The target is a YCII-related domain-containing protein: MTQYLLSVNQPDGPPPPSVDLGKVMRDVNVVIAEMKASGAWVFNGGLHPASTATVLRLQAGDVLITDGPYAEGKEHVGGLCIINAPDLDAALEWGRKLARAISLPIEVRPFQEEAED

The starting design is a 70-residue minibinder: RSFFERLVARAERRYASGSPAQREVLRKLRAMRKEYRKDPEAFENNWILLVFSQLNANSDHIEEFLALFD

Folding the sequences together gives this model.
Amino acid sequence: MTQYLLSVNQPDGPPPPSVDLGKVMRDVNVVIAEMKASGAWVFNGGLHPASTATVLRLQAGDVLITDGPYAEGKEHVGGLCIINAPDLDAALEWGRKLARAISLPIEVRPFQEEAED
Amino acid sequence: RSFFERLVARAERRYASGSPAQREVLRKLRAMRKEYRKDPEAFENNWILLVFSQLNANSDHIEEFLALFD
């Protein structure tokens, strides 16, 4: 089993008029419930807007603190889910279900495996 | 006027005198409204936060929570 990060990317601004948030809520709940029932679910959460981010950098021996996201752009990670899956194909099936539920791009990235105990 | 403020108002109308589960959903929505009101525009512009955060916060009473969207 490997952990995977499923990131939901969101453009800045309110949901498009075509988005039915009630349907999204229900559909995402179904996916999360299926993840939990199968034992795949580890964590999910939403993030505050990228404008609330803070970046710390080491520069000339000092840690500098600047407001705003590290990457400037019109789309940022708005939420994430961490799952256990046996392989990438299984993780992509969860990503497909989530993409259908939320109608936003889902990035699937494996965690680096640790040495087994 | 915002989606979230309308949701809380609906929960207040329907759940203020409801079952223990319904009152717990309302309590959690009111707690999030306190955070929302610190920066309403930031929350409205990040609606995925609302999706994930509210599903997490209301997971114990998910059917009562989802009924607010009907």

The site combines a helical face (target Leu21 to Asn29), strands carrying target Val8, Gln10, Asn44 to Gly46 and Gly78 to Cys81, and adjoining loops. The binder's fourth helix lies across it, while the fifth meets the helical face. All structures and binding effects here are model predictions, not experimental findings. Every mutation is in the binder, and each variant is compared with the parent sequence, the best design so far.

What do p.Phe52Ile and p.Leu55Phe do to the starting design?

Result: They are predicted to be strongly deleterious. In the parent, Phe52 lies against target Val8 and the glycine-rich strands, and Leu55 against target Met25, Val28 and Asn29. The variant cannot be placed reliably on the target, so its contacts offer no explanation.

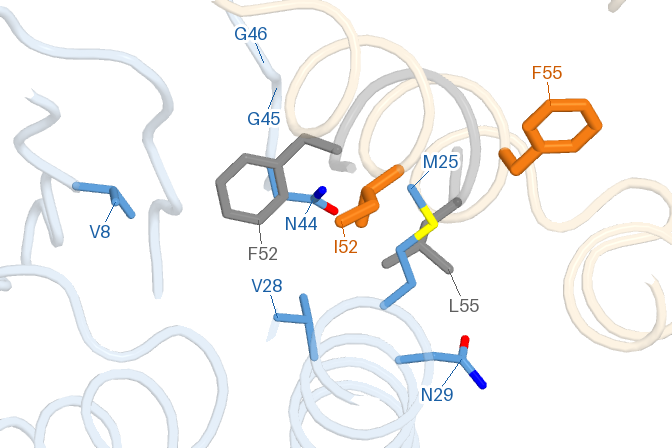
Mutations p.Phe52Ile and p.Leu55Phe near target Val8, Val28 and Gly45, with old side chains gray, new ones orange and target residues blue. The close-ups each come from a single predicted structure, whose polar contacts are dashed; the text counts only contacts that most of the models share.

How does the binder fare with p.Ile48Thr and p.Phe69Leu?

Result: It is predicted to bind better, and this variant becomes the parent sequence. Thr48 keeps the backbone hydrogen bond to target Gln10 and adds bonds to Gln10 and the target Gly78 backbone, giving up hydrophobic contacts. A hydroxyl plausibly suits these polar partners. Leu69 retains target Gly22 and Met25 and reaches Arg26, so either mutation could contribute.

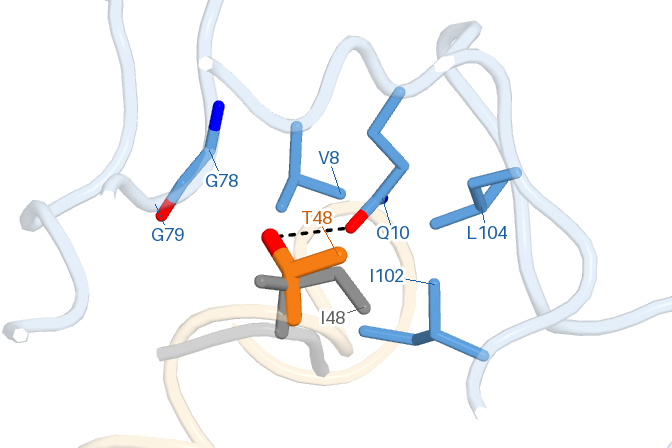
Mutation p.Ile48Thr with target Val8, Gln10 and Gly78.

What follows from p.Leu50Thr and p.Asn56Tyr?

Result: The modelled interaction gets weaker. Position 50 touches target Met25 either way, but Tyr56 trades the asparagine's hydrogen bonds to target Asn44 for contact with target Phe43. The ring may be a poor substitute for an amide that can both donate and accept hydrogen bonds.

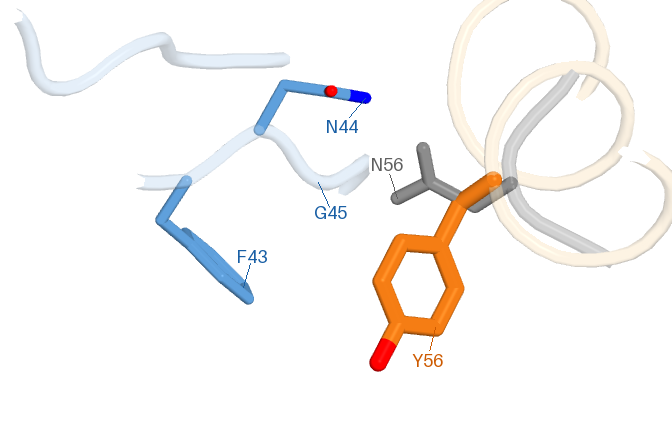
Mutation p.Asn56Tyr beside target Phe43, Asn44 and Gly45.

What is the effect of p.Leu49Ser with p.Gln54Leu?

Result: The pair is predicted to improve binding and is carried into the parent sequence. Leu49 rests against target Gly46, Leu47 and His48, whereas the small Ser49 fits by Gly46 and Gly78 and hydrogen-bonds to the Leu47 backbone. Leu54 meets the hydrophobic target Met25, where glutamine has no lasting contact. Thr48 exchanges its target Gly78 contacts for Val8 and Ile102. Both new side chains plausibly help.

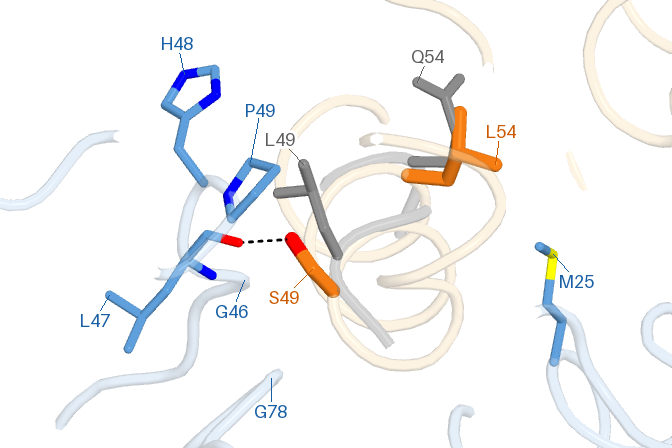
Mutations p.Leu49Ser and p.Gln54Leu with target Met25, Gly46, Leu47 and Gly78.

Do p.Glu5Met and p.Ser53Thr make a difference?

Result: They are predicted to be neutral, and the parent sequence stands. Neither residue at position 5 engages the target consistently, and serine and threonine at 53 both only graze target Gly46.

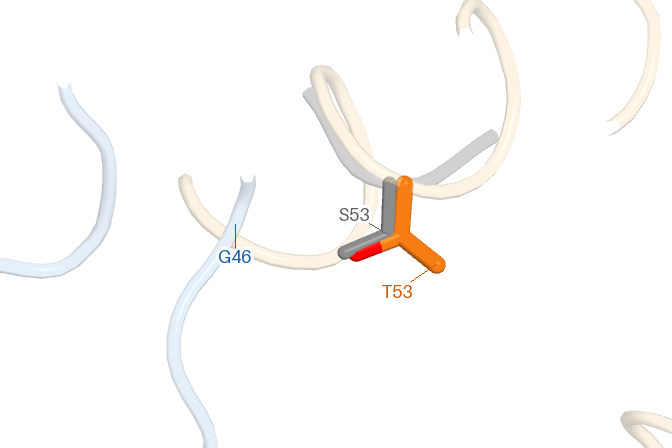
Mutation p.Ser53Thr next to target Gly46.

What happens with p.Asn46Val and p.Phe52Trp?

Result: The variant is predicted to bind far worse. Val46 stays against target Pro49 but cannot replace the asparagine's hydrogen bond to the target Leu47 backbone. Trp52 keeps target Val8, Gly45 and Cys81, but meets Asn44 and Gly46 instead of Val28, Gly79 and Leu98. The larger ring may fit this hydrophobic pocket less well.

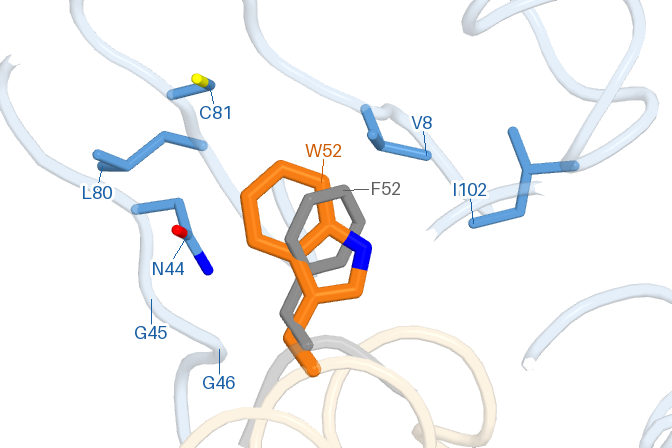
Mutation p.Phe52Trp among target Val8, Asn44, Gly45 and Cys81.

How do p.Leu50Phe and p.Phe65Ala affect the interaction?

Result: They are predicted to impair binding. Phe50 makes fuller contact with target Met25 than leucine does, but Ala65 loses the phenylalanine's contact with that same methionine. Binder Phe52 also parts from target Val28. Added bulk at 50 apparently does not make up for these losses.

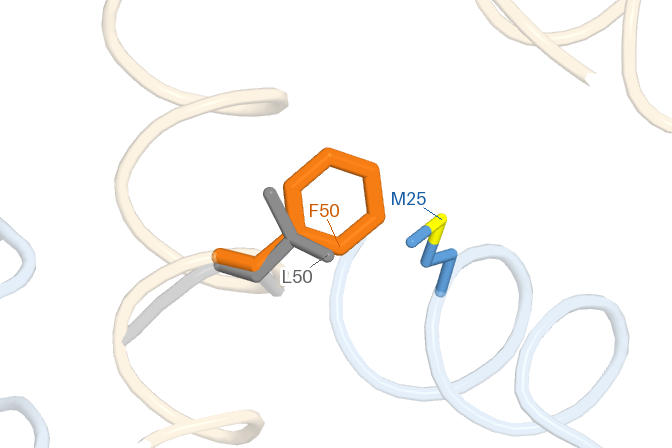
Mutation p.Leu50Phe beside target Met25.

What comes of p.Ala42Gly together with p.Leu69Val?

Result: Predicted binding is essentially unchanged, so neither is kept. Without a methyl group, Gly42 only brushes target Pro49. Val69 covers target Gly22 and Met25 as leucine does, and binder Leu66 gains contact with target Met25 and Asn29. A smaller aliphatic residue seems tolerable at 69.

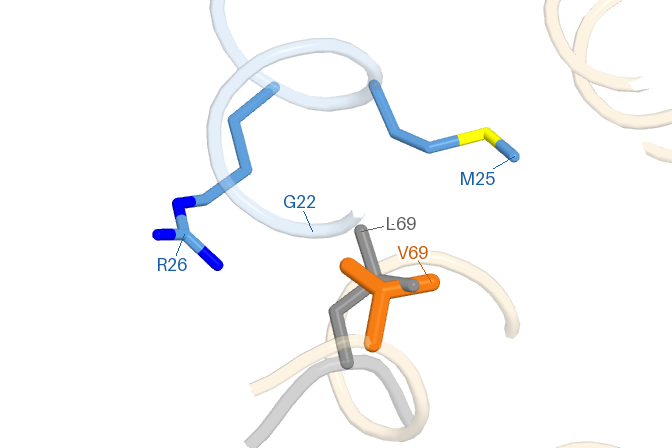
Mutation p.Leu69Val with target Gly22, Met25 and Arg26.

What if p.Leu50Phe is paired with p.Leu66Phe?

Result: This combination is predicted to be deleterious. Leu66 only skims target Arg26 and Asn29, while Phe66 lies against both and reaches Met25. Phe50 this time has no consistent target contact. The contacts do not explain the decline, although both variants containing Phe50 fare worse.

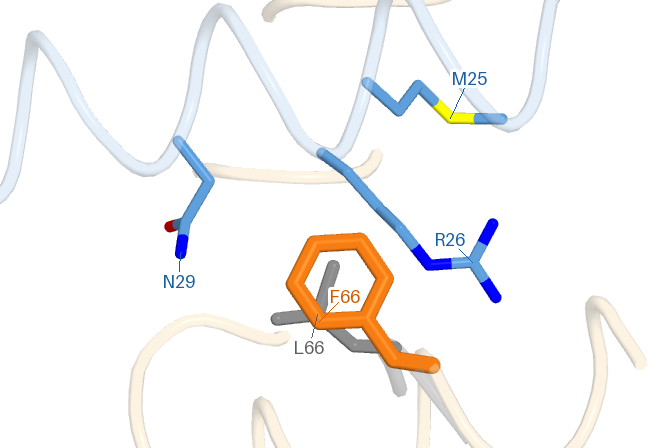
Mutation p.Leu66Phe against target Met25, Arg26 and Asn29.

How does the design respond to p.Asn46Gln and p.Leu66Gln?

Result: The modelled interaction gets much weaker. Glutamine is one methylene longer than asparagine, and Gln46 bonds to the backbone of target Ala50 instead of Leu47. Gln66 touches target Asn29, while the nearby salt bridge between binder Asp70 and target Arg26 disappears. Either change could be costly.

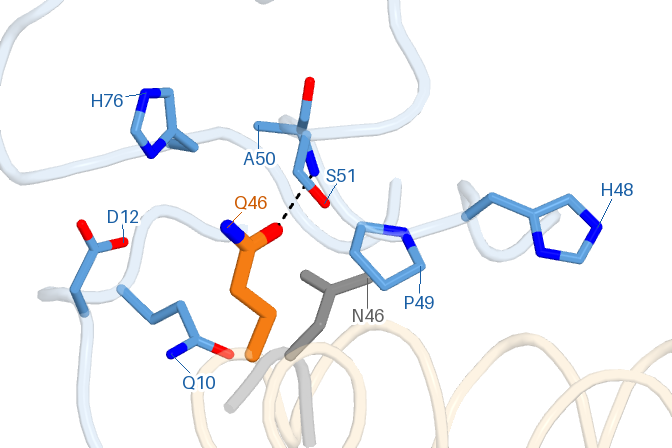
Mutation p.Asn46Gln near target His48, Pro49 and Ala50.

And if p.Leu66Gln is combined with p.Asn46Val?

Result: Binding is again predicted to be far worse. Val46 retains target Pro49 but loses the bond to Leu47. Gln66 contacts target Arg26 and Asn29, yet the Asp70 salt bridge is again absent, and binder Leu69 leaves target Gly22. Glutamine at 66 may unsettle this end of the binder.

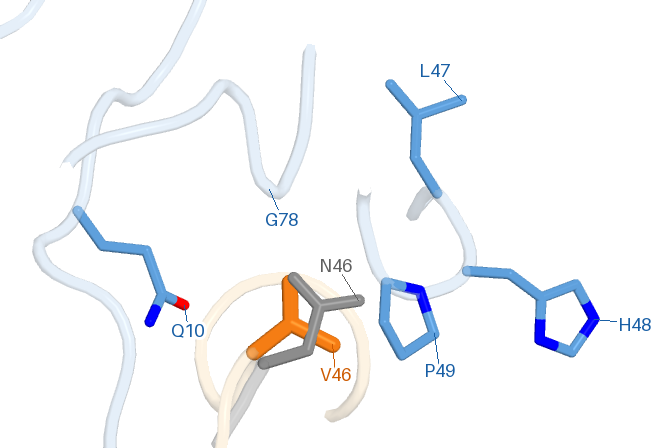
Mutation p.Asn46Val beside target Leu47, His48 and Pro49.

What do the reversions p.Ser49Leu and p.Leu69Phe do?

Result: They are predicted to impair binding. Leu49 regains target His48 but forfeits the hydrogen bond to Leu47, and binder Thr48 loses close contact with target Gln10 and Ile102. Phe69 keeps target Gly22 and Met25 and adds a backbone hydrogen bond to Arg26. Since Thr48 and Leu54 remain, at least one of Ser49 and Leu69 appears to contribute.

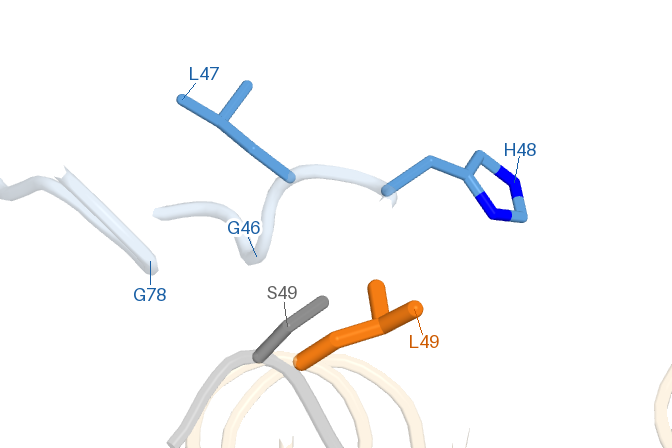
Mutation p.Ser49Leu with target Gly46, Leu47, His48 and Gly78.

What is the consequence of p.Glu44Tyr and p.Phe52Ser?

Result: A large loss of binding is predicted. Tyr44 settles against target Pro14, which glutamate only grazes. Ser52, however, makes just glancing contact with target Gly45 and Gly46, abandoning Val8, Val28, Cys81 and Leu98. Emptying that hydrophobic pocket is the likelier cause.

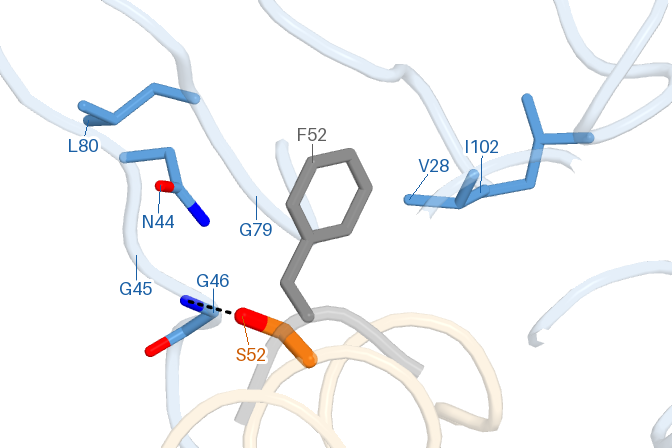
Mutation p.Phe52Ser near target Val28, Gly45, Gly46 and Gly79.

How do p.Asn46Asp and p.Leu66Met compare with the parent sequence?

Result: They are predicted to bind worse. Asp46 matches asparagine in size, but bonds to the backbone of target Ala50 rather than Leu47 and brings negative charge close to target Asp12. Met66 makes fuller contact with target Arg26 and Asn29. The lost bond and charge repulsion may outweigh that gain.

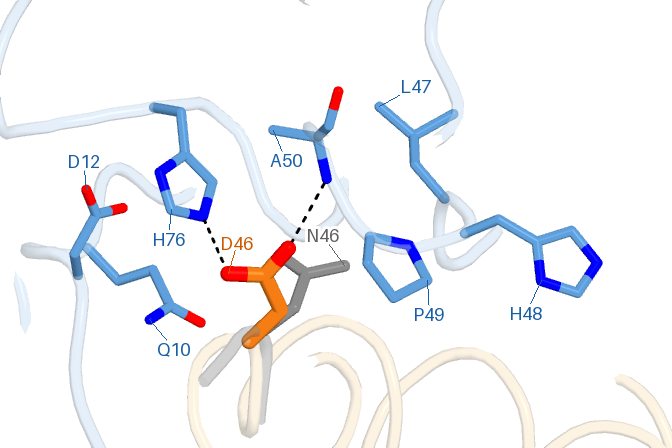
Mutation p.Asn46Asp near target Asp12, Leu47, Pro49 and Ala50.

What does p.Asn46Gln do alongside p.Ser53Ala?

Result: The modelled interaction weakens. Ala53 grazes target Gly46 just as serine does, while Gln46 again switches its bond from target Leu47 to Ala50. Binder Val51 and Phe52 also lose target Val28 and Leu98, respectively. The milder decline than with p.Asn46Gln plus p.Leu66Gln suggests that Gln66 carries a cost of its own.

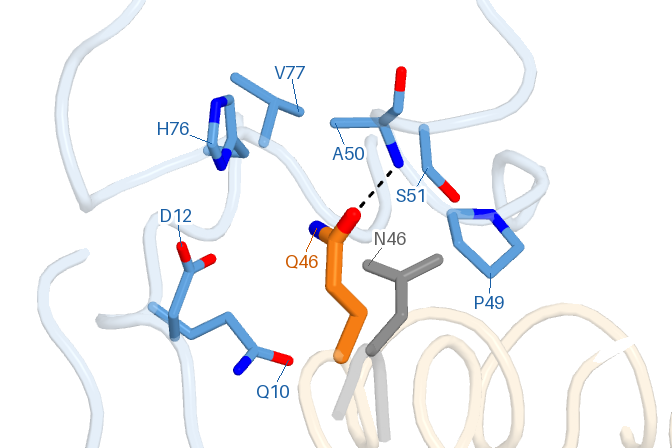
Mutation p.Asn46Gln with target Asp12, Pro49 and Ala50.

Where do p.Phe43Glu and p.Ser49Tyr lead?

Result: They are predicted to be deleterious. Binder Glu43 replaces the ring's contact with target His48 by a hydrogen bond and touches Pro49. Tyr49, like leucine before it, lies along target Gly46 to His48 without bonding to Leu47. Binder Phe52 loses target Val28 and Leu98, so bulk at 49 may shift the helix.

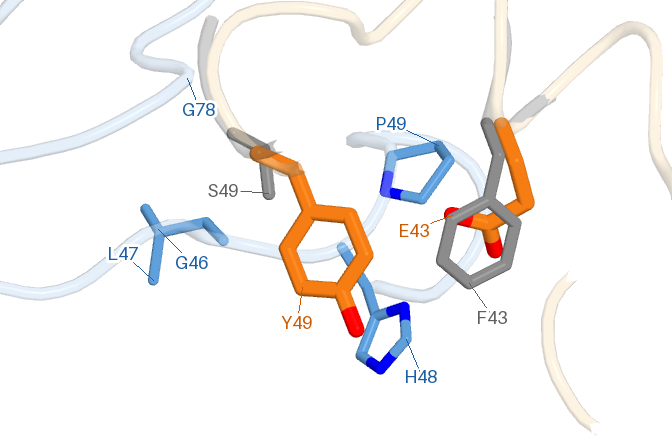
Mutations p.Ser49Tyr and p.Phe43Glu with target Gly46, Leu47, His48 and Pro49.

What do p.Ala42Ile and p.Leu55Ala bring?

Result: The pair is predicted to impair binding severely. Position 42 touches target Pro49 either way, but Ala55 is too short to keep the leucine's hold on target Val28 and Asn29. Binder Ser59 gains a hydrogen bond to target Lys36, which apparently cannot offset the lost hydrophobic contact.

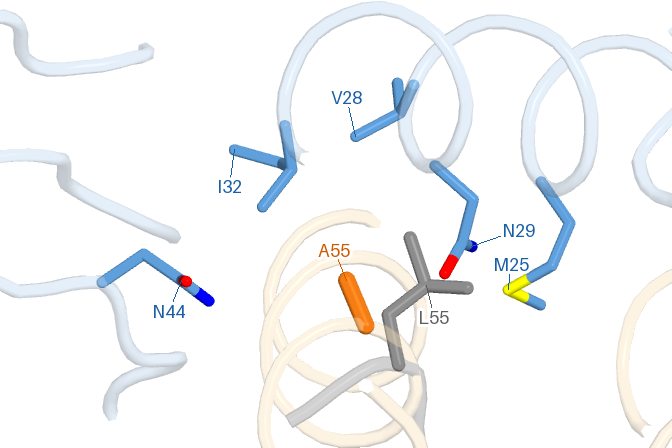
Mutation p.Leu55Ala near target Val28, Asn29 and Ile32.

How does the binder take p.Asn45Leu and p.Leu69Ile?

Result: It is predicted to bind worse. Leu45 preserves the backbone hydrogen bonds to target Gln10 and Gly13. Ile69 keeps target Gly22 but exchanges Met25 for Arg26, and binder Phe52 loses target Val28 and Leu98. These hydrophobic losses may matter, though Val69 is tolerated and neither mutation is tested alone.

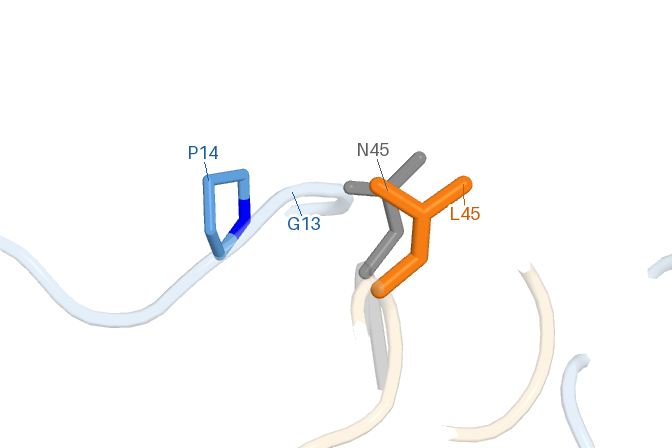
Mutation p.Asn45Leu beside target Gly13 and Pro14.

The best design overall carries p.Ile48Thr, p.Leu49Ser, p.Gln54Leu and p.Phe69Leu. It has a confidently modelled interface and is predicted to bind far better than the starting design: RSFFERLVARAERRYASGSPAQREVLRKLRAMRKEYRKDPEAFENNWTSLVFSLLNANSDHIEEFLALLD

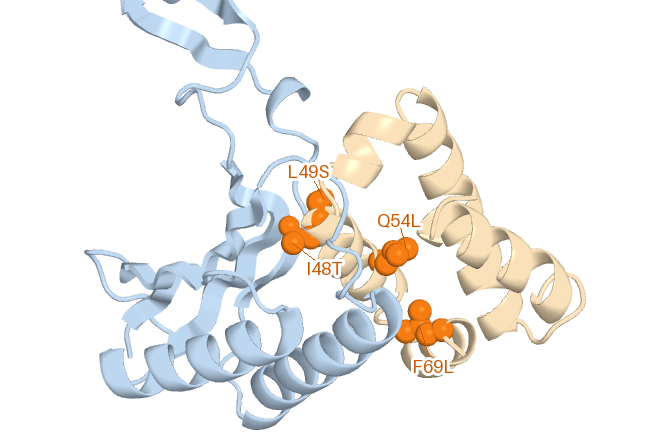
The whole final complex, with the target pale blue, the binder pale orange and side chains that differ from the start as orange spheres.

Because mutations come in pairs, individual preferences remain inferences. The predictions favor a hydrophobic core on the binder's fourth helix: Phe52 in the pocket by target Val8, Cys81 and Leu98, and Leu55 against target Val28 and Asn29. Every variant that replaces either fares far worse. Binder Trp47 and Val51, never mutated, extend this surface, while Leu54, Phe65 and a modest aliphatic residue at 69 cover target Met25.

Around that core, the predictions favor short polar side chains: binder Asn46 and Ser49 bonding to the target Leu47 backbone, Thr48 to target Gln10, and Asn56 to target Asn44. Binder Asp70 pairs with target Arg26. They argue against bulky residues at binder positions 49 and 56, phenylalanine at 50, glutamine at 66, and a longer, nonpolar or acidic residue at 46. Extra contact at the rim seems a poor trade for losing the central pocket or these hydrogen bonds.